Tuning a nanobody against a fosfomycin resistance enzyme

The starting design was a 121-residue nanobody modeled against a bacterial fosfomycin resistance thiol transferase of the FosX/FosE/FosI family. It sat on one helix of the target and reached toward a neighboring loop.

Target sequence: MQVKGISHITLIVRDVEHMAKFLCEGLGAEAVYDSAGSNFSFSREKFFVLGGVWLAAMQGQPTERSYRHTAFEVDEAELPLFEARLRALGVEIQASRPRVDDEGLSLYFYDFDNNLFELHAGTLEQRLKRYAK

Starting nanobody: EVQLVESGGGLVQPGGSLTLSCAASGSVSSIDVMAWYRQAPGKKRELVAGITSKGRTYYMDSVKGRFTISRDNAKNSVYLQMNSLRAEDTAVYYCTAGIINRRLRRFDAYWGQGTLVTVSS

Here is the predicted structure of the unmutated complex.
């Protein structure tokens, strides 16, 4: 028996249509389900696929900001293109300071509802090889 | 330093085509990404298309299927083939190049002077 991977990540947002712009136009997600006109759940929701992961955006009251975040892997050369797309949507890119243990470049940014995201250009294998030196 | 020179802009009728070209010179051994931005009067500058050194491409939605970005690594050049042009494509088009500075953990961005594309009957 084993865990087969991440099934989905749920994100609480005030406006699922605004979140759809963030995920699809900003990050290249594909929208795959919309609960409009049907109430299979307690709240309004939309589903997306990003990097093979199912993201569920559910309407609700967001929590306050924290460092808790989801990181998606990207190629390093794509980071400026993502930054330009995100800025065009009014997303503020957080100040990026190198951390001692950070081996790859990253972009950090909040969506419109205090969910923190990272685009990271590195793999665990690369990080561990660097630490073994 | 990297210097970028654009060409190929001009006046074209709706439905017409243009090819924009951009050549990079100077210290060009490792250009990681090249892109085209555009800015119409009174509008924000927007990313139109991009291409990485590995050939991964990006297009804004309104140009998908009409524009094609390509890159010639031997000439350090990027091209934008623009077909089925519309009035809303009228803008100054800027070539950009991004280089990863791994020691400083940042991108260095370089911009061309821009070339005007006017789509009008």
């Amino acid at each position: 028996m084993q865990v087969k991977g991440i099934s989905h990540i749920t994100l609480i947002v005030r406006d699922v249509e605004h979140m759809a712009k963030f995920l699809c136009e900003g990050l290249g997600a594909e929208a795959v389900y919309d609960s409009a006109g049907s109430n299979f759940s307690f709240s309004r929701e939309k589903f997306f696929v990003l990097g093979g992961v199912w993201l569920a955006a559910m309407q609700g009251q967001p929590t306050e900001r924290s460092y808790r975040h989801t990181a998606f892997e990207v190629d390093e050369a794509e980071l400026p293109l993502f930054e330009a797309r995100l800025r065009a949507l009014g997303v503020e890119i957080q100040a990026s300071r190198p951390r001692v243990d950070d081996e790859g470049l990253s972009l950090y940014f909040y969506d419109f509802d205090n969910n923190l995201f990272e685009l990271h250009a590195g793999t665990l294998e690369q990080r561990l090889k660097r630490y073994a030196k | 330093e990297v210097q970028l020179v654009e060409s190929g802009g001009g006046l074209v009728q709706p439905g017409g085509s243009l090819t924009l070209s951009c050549a990079a010179s100077g210290s060009v051994s490792s250009i990681d990404v090249m892109a085209w931005y555009r800015q119409a009067p009174g509008k924000k500058r927007e990313l139109v298309a991009g291409i990485t050194s590995k050939g991964r491409t990006y297009y804004m939605d309104s140009v998908k299927g009409r524009f094609t970005i390509s890159r010639d690594n031997a000439k350090n050049s990027v091209y934008l083939q623009m077909n089925s042009l519309r009035a809303e494509d009228t803008a100054v088009y800027y070539c950009t190049a991004g280089i990863i500075n791994r020691r400083l953990r940042r991108f260095d961005a370089y911009w061309g002077q821009g070339t005007l594309v006017t789509v009008s009957s």

Numbering is sequential along each chain rather than following an antibody scheme, and residues are the nanobody's unless identified as the target's. All structures and binding effects here were computed, and none has been checked by experiment.

The target helix offered a nonpolar patch, made of A77, P80, L81 and A84, with acidic residues at one end. On the nanobody side, V33 of CDR1 and the framework residues Y37 and L47 covered part of that patch. In CDR2, T52 rested on target A77, Y58 lay against target R85, and R56 formed salt bridges with target D75 and E78. In CDR3, I100, R102 and F107 gathered around target E76, while R105 hydrogen-bonded to the backbone of target G104. Each variant was made from the best design so far, called the baseline, and compared with it.

1. Changing I to R at position 100 was expected to reduce affinity sharply. The isoleucine had packed against target E76, and arginine would seem a natural partner for that acid. Yet the variant could not be placed reliably on the target, so no new contacts were available to explain the loss.

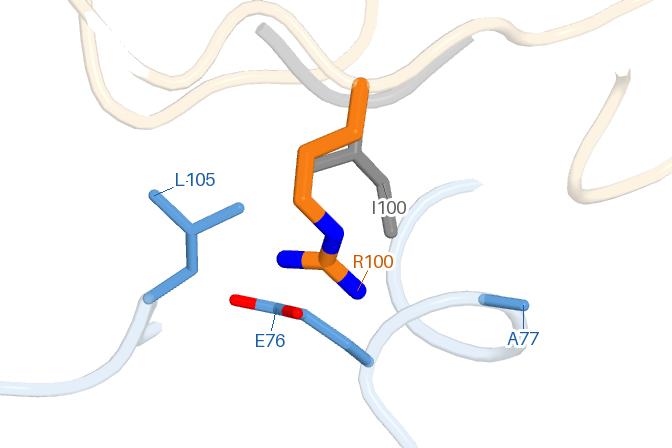
I to R at position 100, overlaid on the earlier pose, with the old side chain in gray, the new one in orange, and target E76, A77 and L105 in blue. Here and below, any dashes link polar atoms that lie close in one sampled model; the description keeps to bonds found in a majority of the models.

2. A to R at position 109, also in CDR3, came out far behind in the prediction. The alanine had made no consistent contact with the target, and the arginine variant had no dependable binding pose. The cause was unclear, and the starting design remained the baseline.

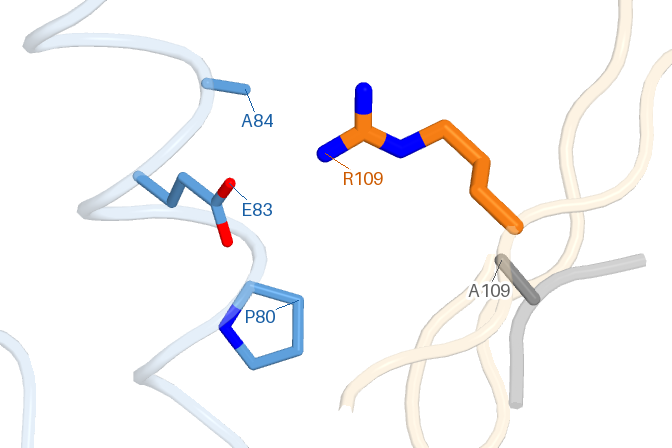
A to R at position 109, with target P80, E83 and A84.

3. Combining A to I at position 35, I to R at position 100 and A to R at position 109 was expected to enhance affinity. In CDR1, I35 packed against target L81, which alanine had only grazed. R100 added a salt bridge to target E76 and reached target L105, while R109 found no steady partner. Nearby, V33 shifted from target L81 to P80. Each arginine had fared badly alone, so fuller packing at position 35 may have let the added charge pay off, though that mutation was never tested separately. All three were carried forward.

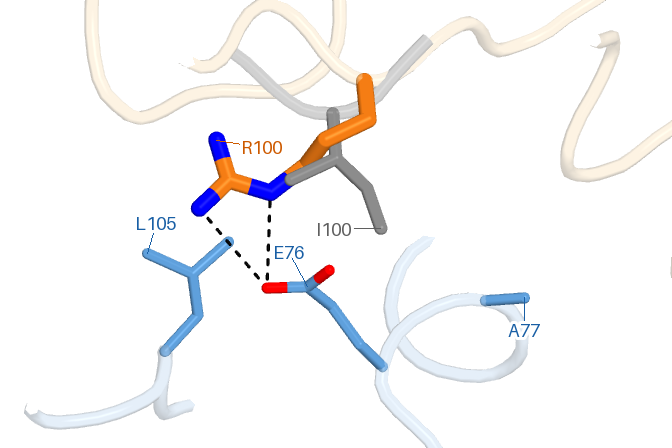
I to R at position 100, with target E76, A77 and L105.

4. With K to N at position 54, R to Y at position 56 and R to Y at position 100, the predicted effect was strongly negative. The old residues had formed salt bridges with target D75, E78 and E76, respectively. No trustworthy pose emerged, plausibly because three positive charges facing an acidic cluster had gone at once.

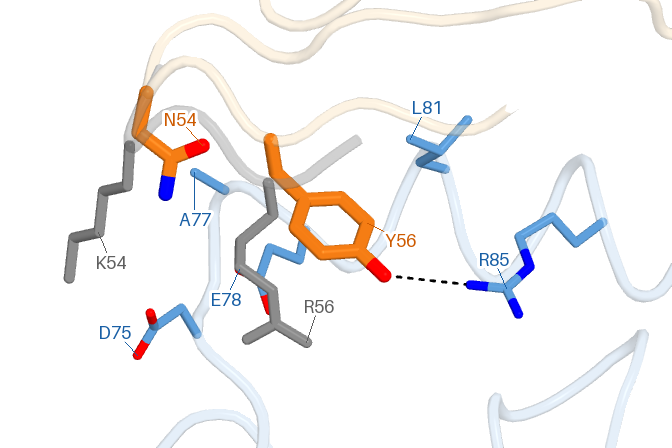
R to Y at position 56 and K to N at position 54, with target D75, E78 and L81.

5. A variant with V to D at position 33 and R to K at position 56 was predicted to bind much more weakly. V33 had rested on target P80 and R56 had paired with target E78, but the new arrangement was uncertain. Lysine preserves the positive charge, so the likelier problem was aspartate, which is costly to bury against a nonpolar ring.

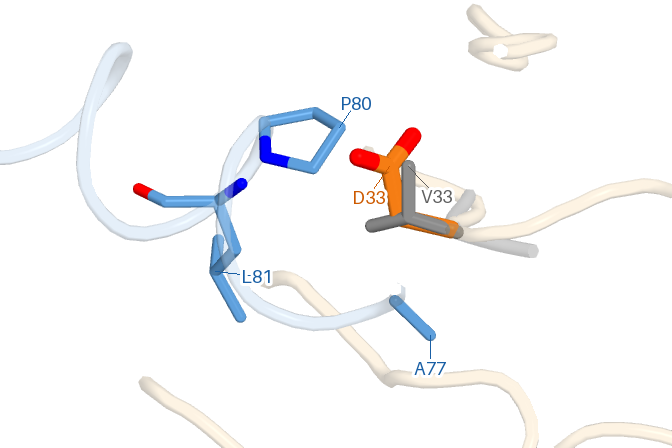
V to D at position 33, overlaid on the earlier pose beside target A77, P80 and L81.

6. R to N at position 56 with R to A at position 100 was computed to be unfavorable. N56 stayed against target E78, trading a salt bridge for a hydrogen bond. A100 lost target E76 and only brushed target L105, and F107 also lost its contact with target E76. The short alanine looked like the greater cost, although the two effects were not separated.

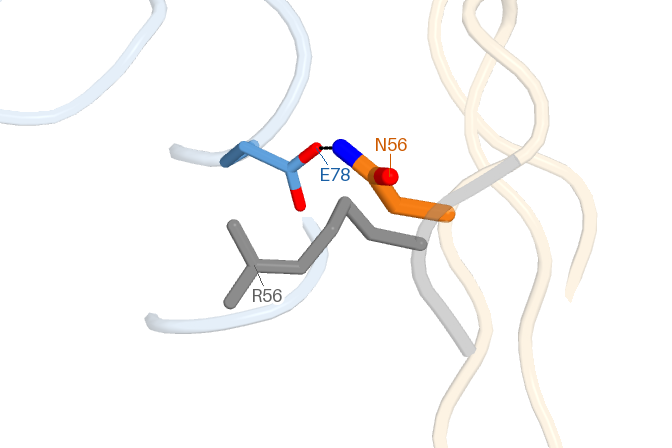
R to N at position 56, with target E78.

7. V to I at position 33, R to Y at position 56 and Y to Q at position 58 together fell far behind in the prediction. They removed the charge facing target E78 and the ring lying on target L81 and R85, while adding bulk beside target P80. Any of these could have mattered, and no reliable pose distinguished them.

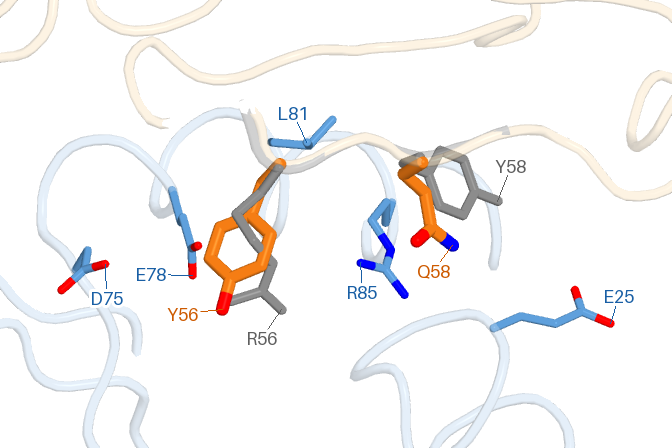
R to Y at position 56 and Y to Q at position 58, overlaid on the earlier pose near target E78, L81 and R85.

8. I to N at position 35, G to L at position 50 and Y to R at position 58 were expected to reduce affinity greatly. All three original residues had touched target L81, the glycine only lightly. The variant's placement was unresolved, but two polar replacements probably suited that leucine poorly, and L50 may have crowded it.

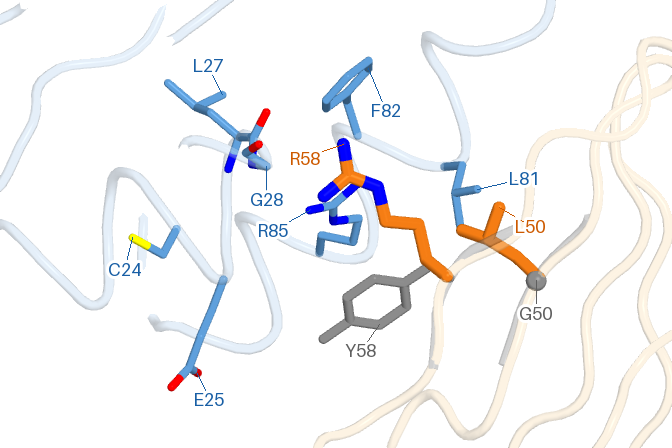
Y to R at position 58 and G to L at position 50, overlaid on the earlier pose near target E25, L81 and R85.

9. The set of D to S at position 32, Y to L at position 58 and F to L at position 107 was computed to be highly unfavorable. D32 had touched target A77, and F107 had spanned target E76, P80 and L105. No convincing complex was found. Leucine is nonpolar, but it may have been a poor substitute for the broad faces of the two rings.

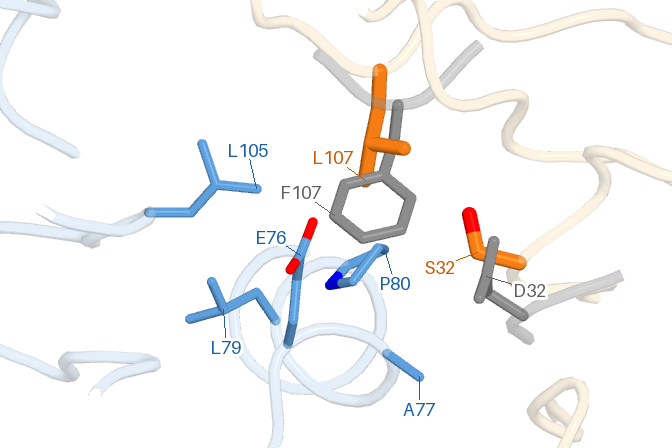
F to L at position 107 and D to S at position 32, with target E76, A77, P80 and L105.

10. For Y to E at position 58 plus R to K at position 105, the predicted effect was large and negative. In the baseline, R105 had formed a salt bridge with target D101, which lysine could in principle retain. That cast more suspicion on replacing the ring over target L81 with an acid, though the pose was too uncertain to confirm it.

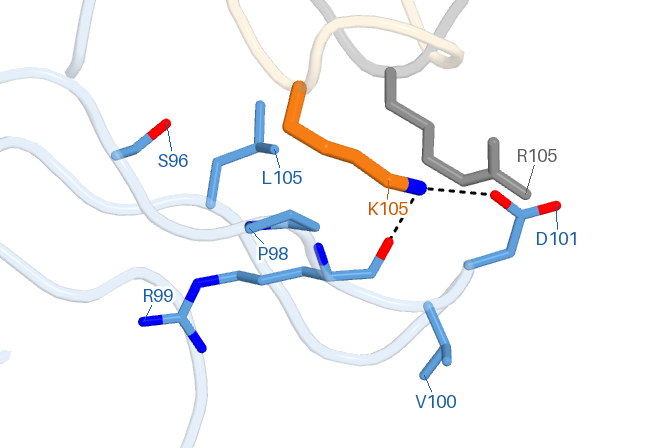
R to K at position 105, with target R99, V100 and D101.

11. With T to H at position 52, R to L at position 102 and R to K at position 105, the nanobody was predicted to bind far more weakly. T52 had packed against target E78, and the arginines had paired with target E76 and D101. The variant lacked a well-defined pose. Lost charge at 102 and extra bulk at 52 were both possible causes.

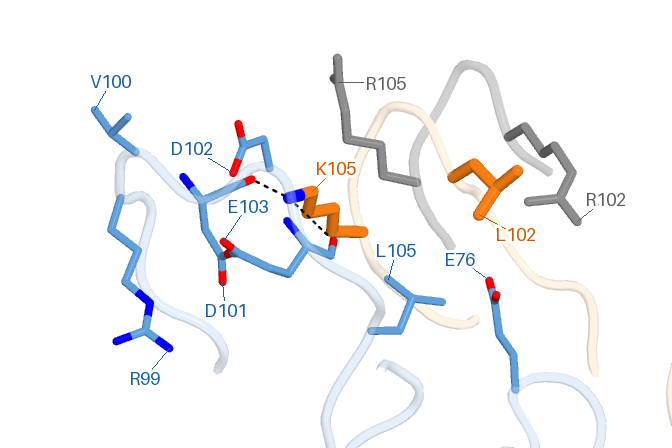
R to K at position 105 and R to L at position 102, with target E76, R99 and D101.

12. I to A at position 35, R to N at position 56 and R to I at position 100 came out far behind in the prediction. A35 no longer packed on target L81, and Y58 lost that contact too. I100 still touched target E76 and L105 but could form no salt bridge. N56 hydrogen-bonded to target D75 and E78, which apparently did not compensate for undoing two mutations from variant 3.

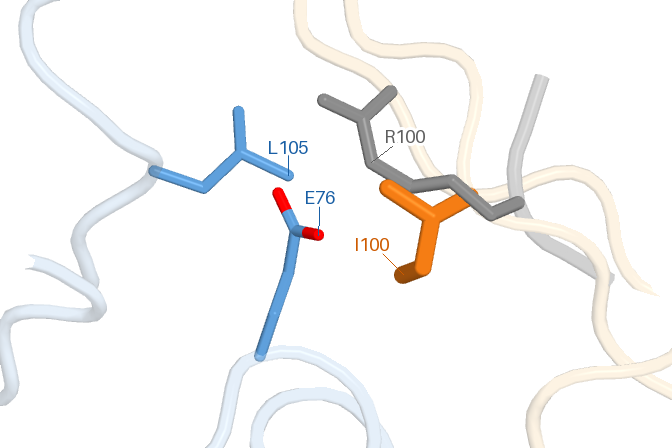
R to I at position 100, with target E76 and L105.

13. V to L at position 33, Y to F at position 58 and R to Y at position 105 were together expected to reduce affinity steeply. The mutations enlarged the residue on target P80, took the hydroxyl off the ring on target L81, and removed the charge paired with target D101. Without a credible pose, none could be singled out. Variant 3 remained the baseline.

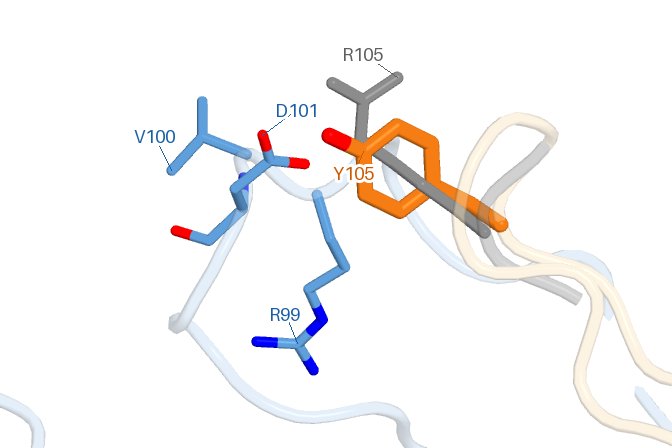
R to Y at position 105, overlaid on the earlier pose beside target R99, V100 and D101.

14. R to N at position 56 with G to A at position 98 was computed to be favorable. In CDR3, alanine's methyl group packed on target P80, where glycine had made no steady contact. N56 and T52 both hydrogen-bonded to target E78, V33 regained target L81, and L47 reached target A88. These gains seemed to outweigh the salt bridges lost at positions 56 and 102. Neither mutation was tested alone, and both entered the baseline.

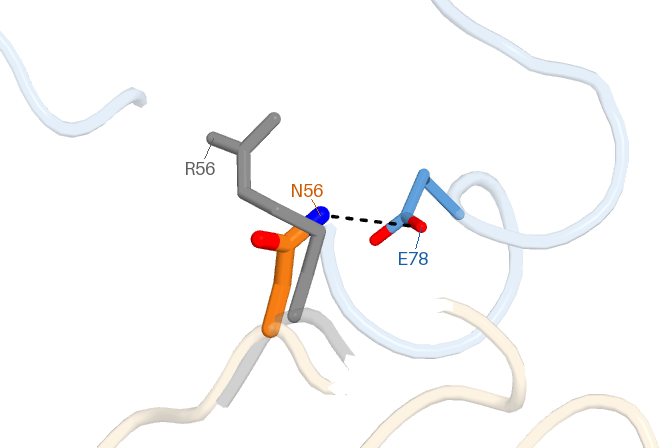
R to N at position 56, beside target E78.

15. With only Y to F at position 58, the nanobody was predicted to bind more tightly. The ring still lay on target L81 and R85, so the local contacts did not explain the gain, though shedding a hydroxyl may have made it easier to bury. Elsewhere, R102 recovered its salt bridge to target E76, R105 gained a hydrogen bond to the backbone of target R99, and K54 lost its salt bridge to target D75. This became the baseline, and it suggested that the other mutations had been the trouble in variant 13.

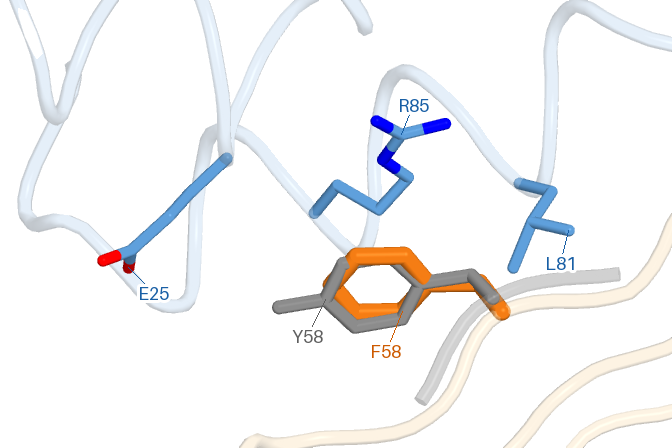
Y to F at position 58, with target E25, L81 and R85.

16. F to Y at position 58 with R to P at position 100 had a strongly negative predicted effect. Tyrosine kept the same packing partners, but proline scarcely reached target E76 and lost both the salt bridge and the contact with target L105. Proline probably caused much of the drop, on top of the reversal of the previous gain.

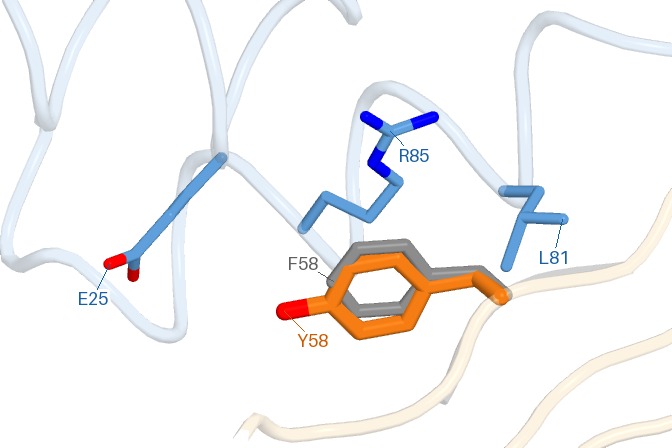
F to Y at position 58, with target E25, L81 and R85.

17. R to H at position 105 with R to Q at position 109 came out about level in the prediction. H105 packed along target R99, V100 and D101, giving up arginine's salt bridge and backbone hydrogen bond. Q109 lost a salt bridge that R109 had by then formed with target E83, while K54 regained one with target D75. The exchanges appeared to balance, and the mutations were not kept.

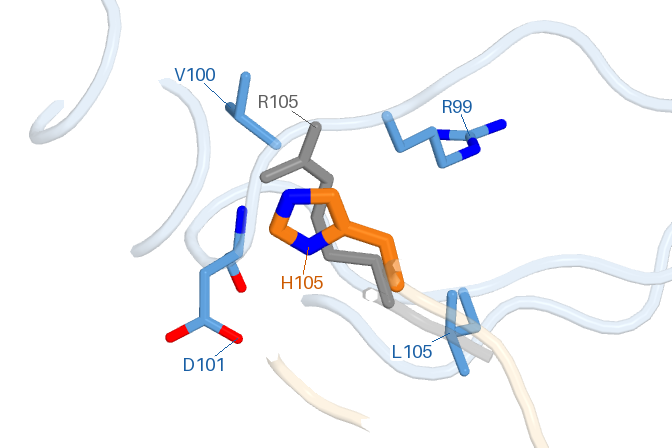
R to H at position 105, with target R99, V100, D101 and L105.

The best design was variant 15, which had a confidently modeled interface and was predicted to bind much more tightly than the start. It differed from the starting nanobody in carrying I35, N56, F58, A98, R100 and R109.

Final nanobody: EVQLVESGGGLVQPGGSLTLSCAASGSVSSIDVMIWYRQAPGKKRELVAGITSKGNTFYMDSVKGRFTISRDNAKNSVYLQMNSLRAEDTAVYYCTAAIRNRRLRRFDRYWGQGTLVTVSS

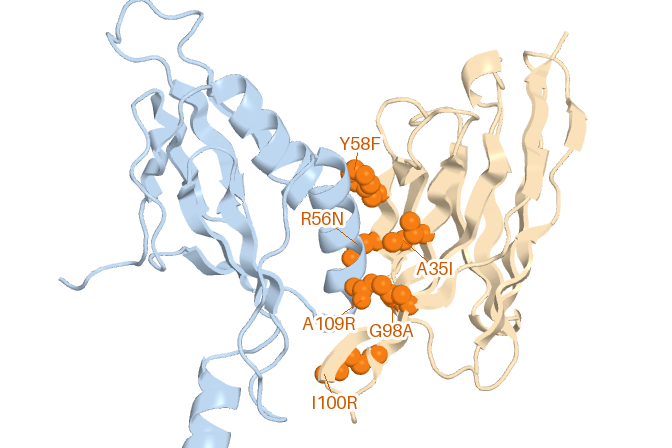
The whole final complex, with the target in pale blue, the nanobody in pale orange, and side chains that differ from the start as orange spheres.

Overall, the predictions favored a snug nonpolar cover for target P80 and L81. It came from valine at 33, isoleucine at 35, alanine at 98 and phenylalanine at 58 and 107, with L47 extending it along the target helix. The preference for phenylalanine over tyrosine at 58 was the only gain traced to a single mutation.

Around that core, they favored polar partners for the target's acids. R100 and R102 paired with target E76, although R100 appeared in improved designs only alongside I35 and R109. Neutral hydrogen bonds from T52 and N56 sufficed for target E78. The salt bridges from positions 105 and 109 seemed more dispensable, since histidine and glutamine together did about as well.

The predictions argued against adding either arginine at 100 or 109 on its own. Judging from combined mutations, they also disfavored polar or charged residues at 33, 35 and 58, extra bulk at 33, 50 and 52, loss of the aromatic rings, alanine or proline at 100, and stripping several positive charges from the side facing target D75, E76 and E78.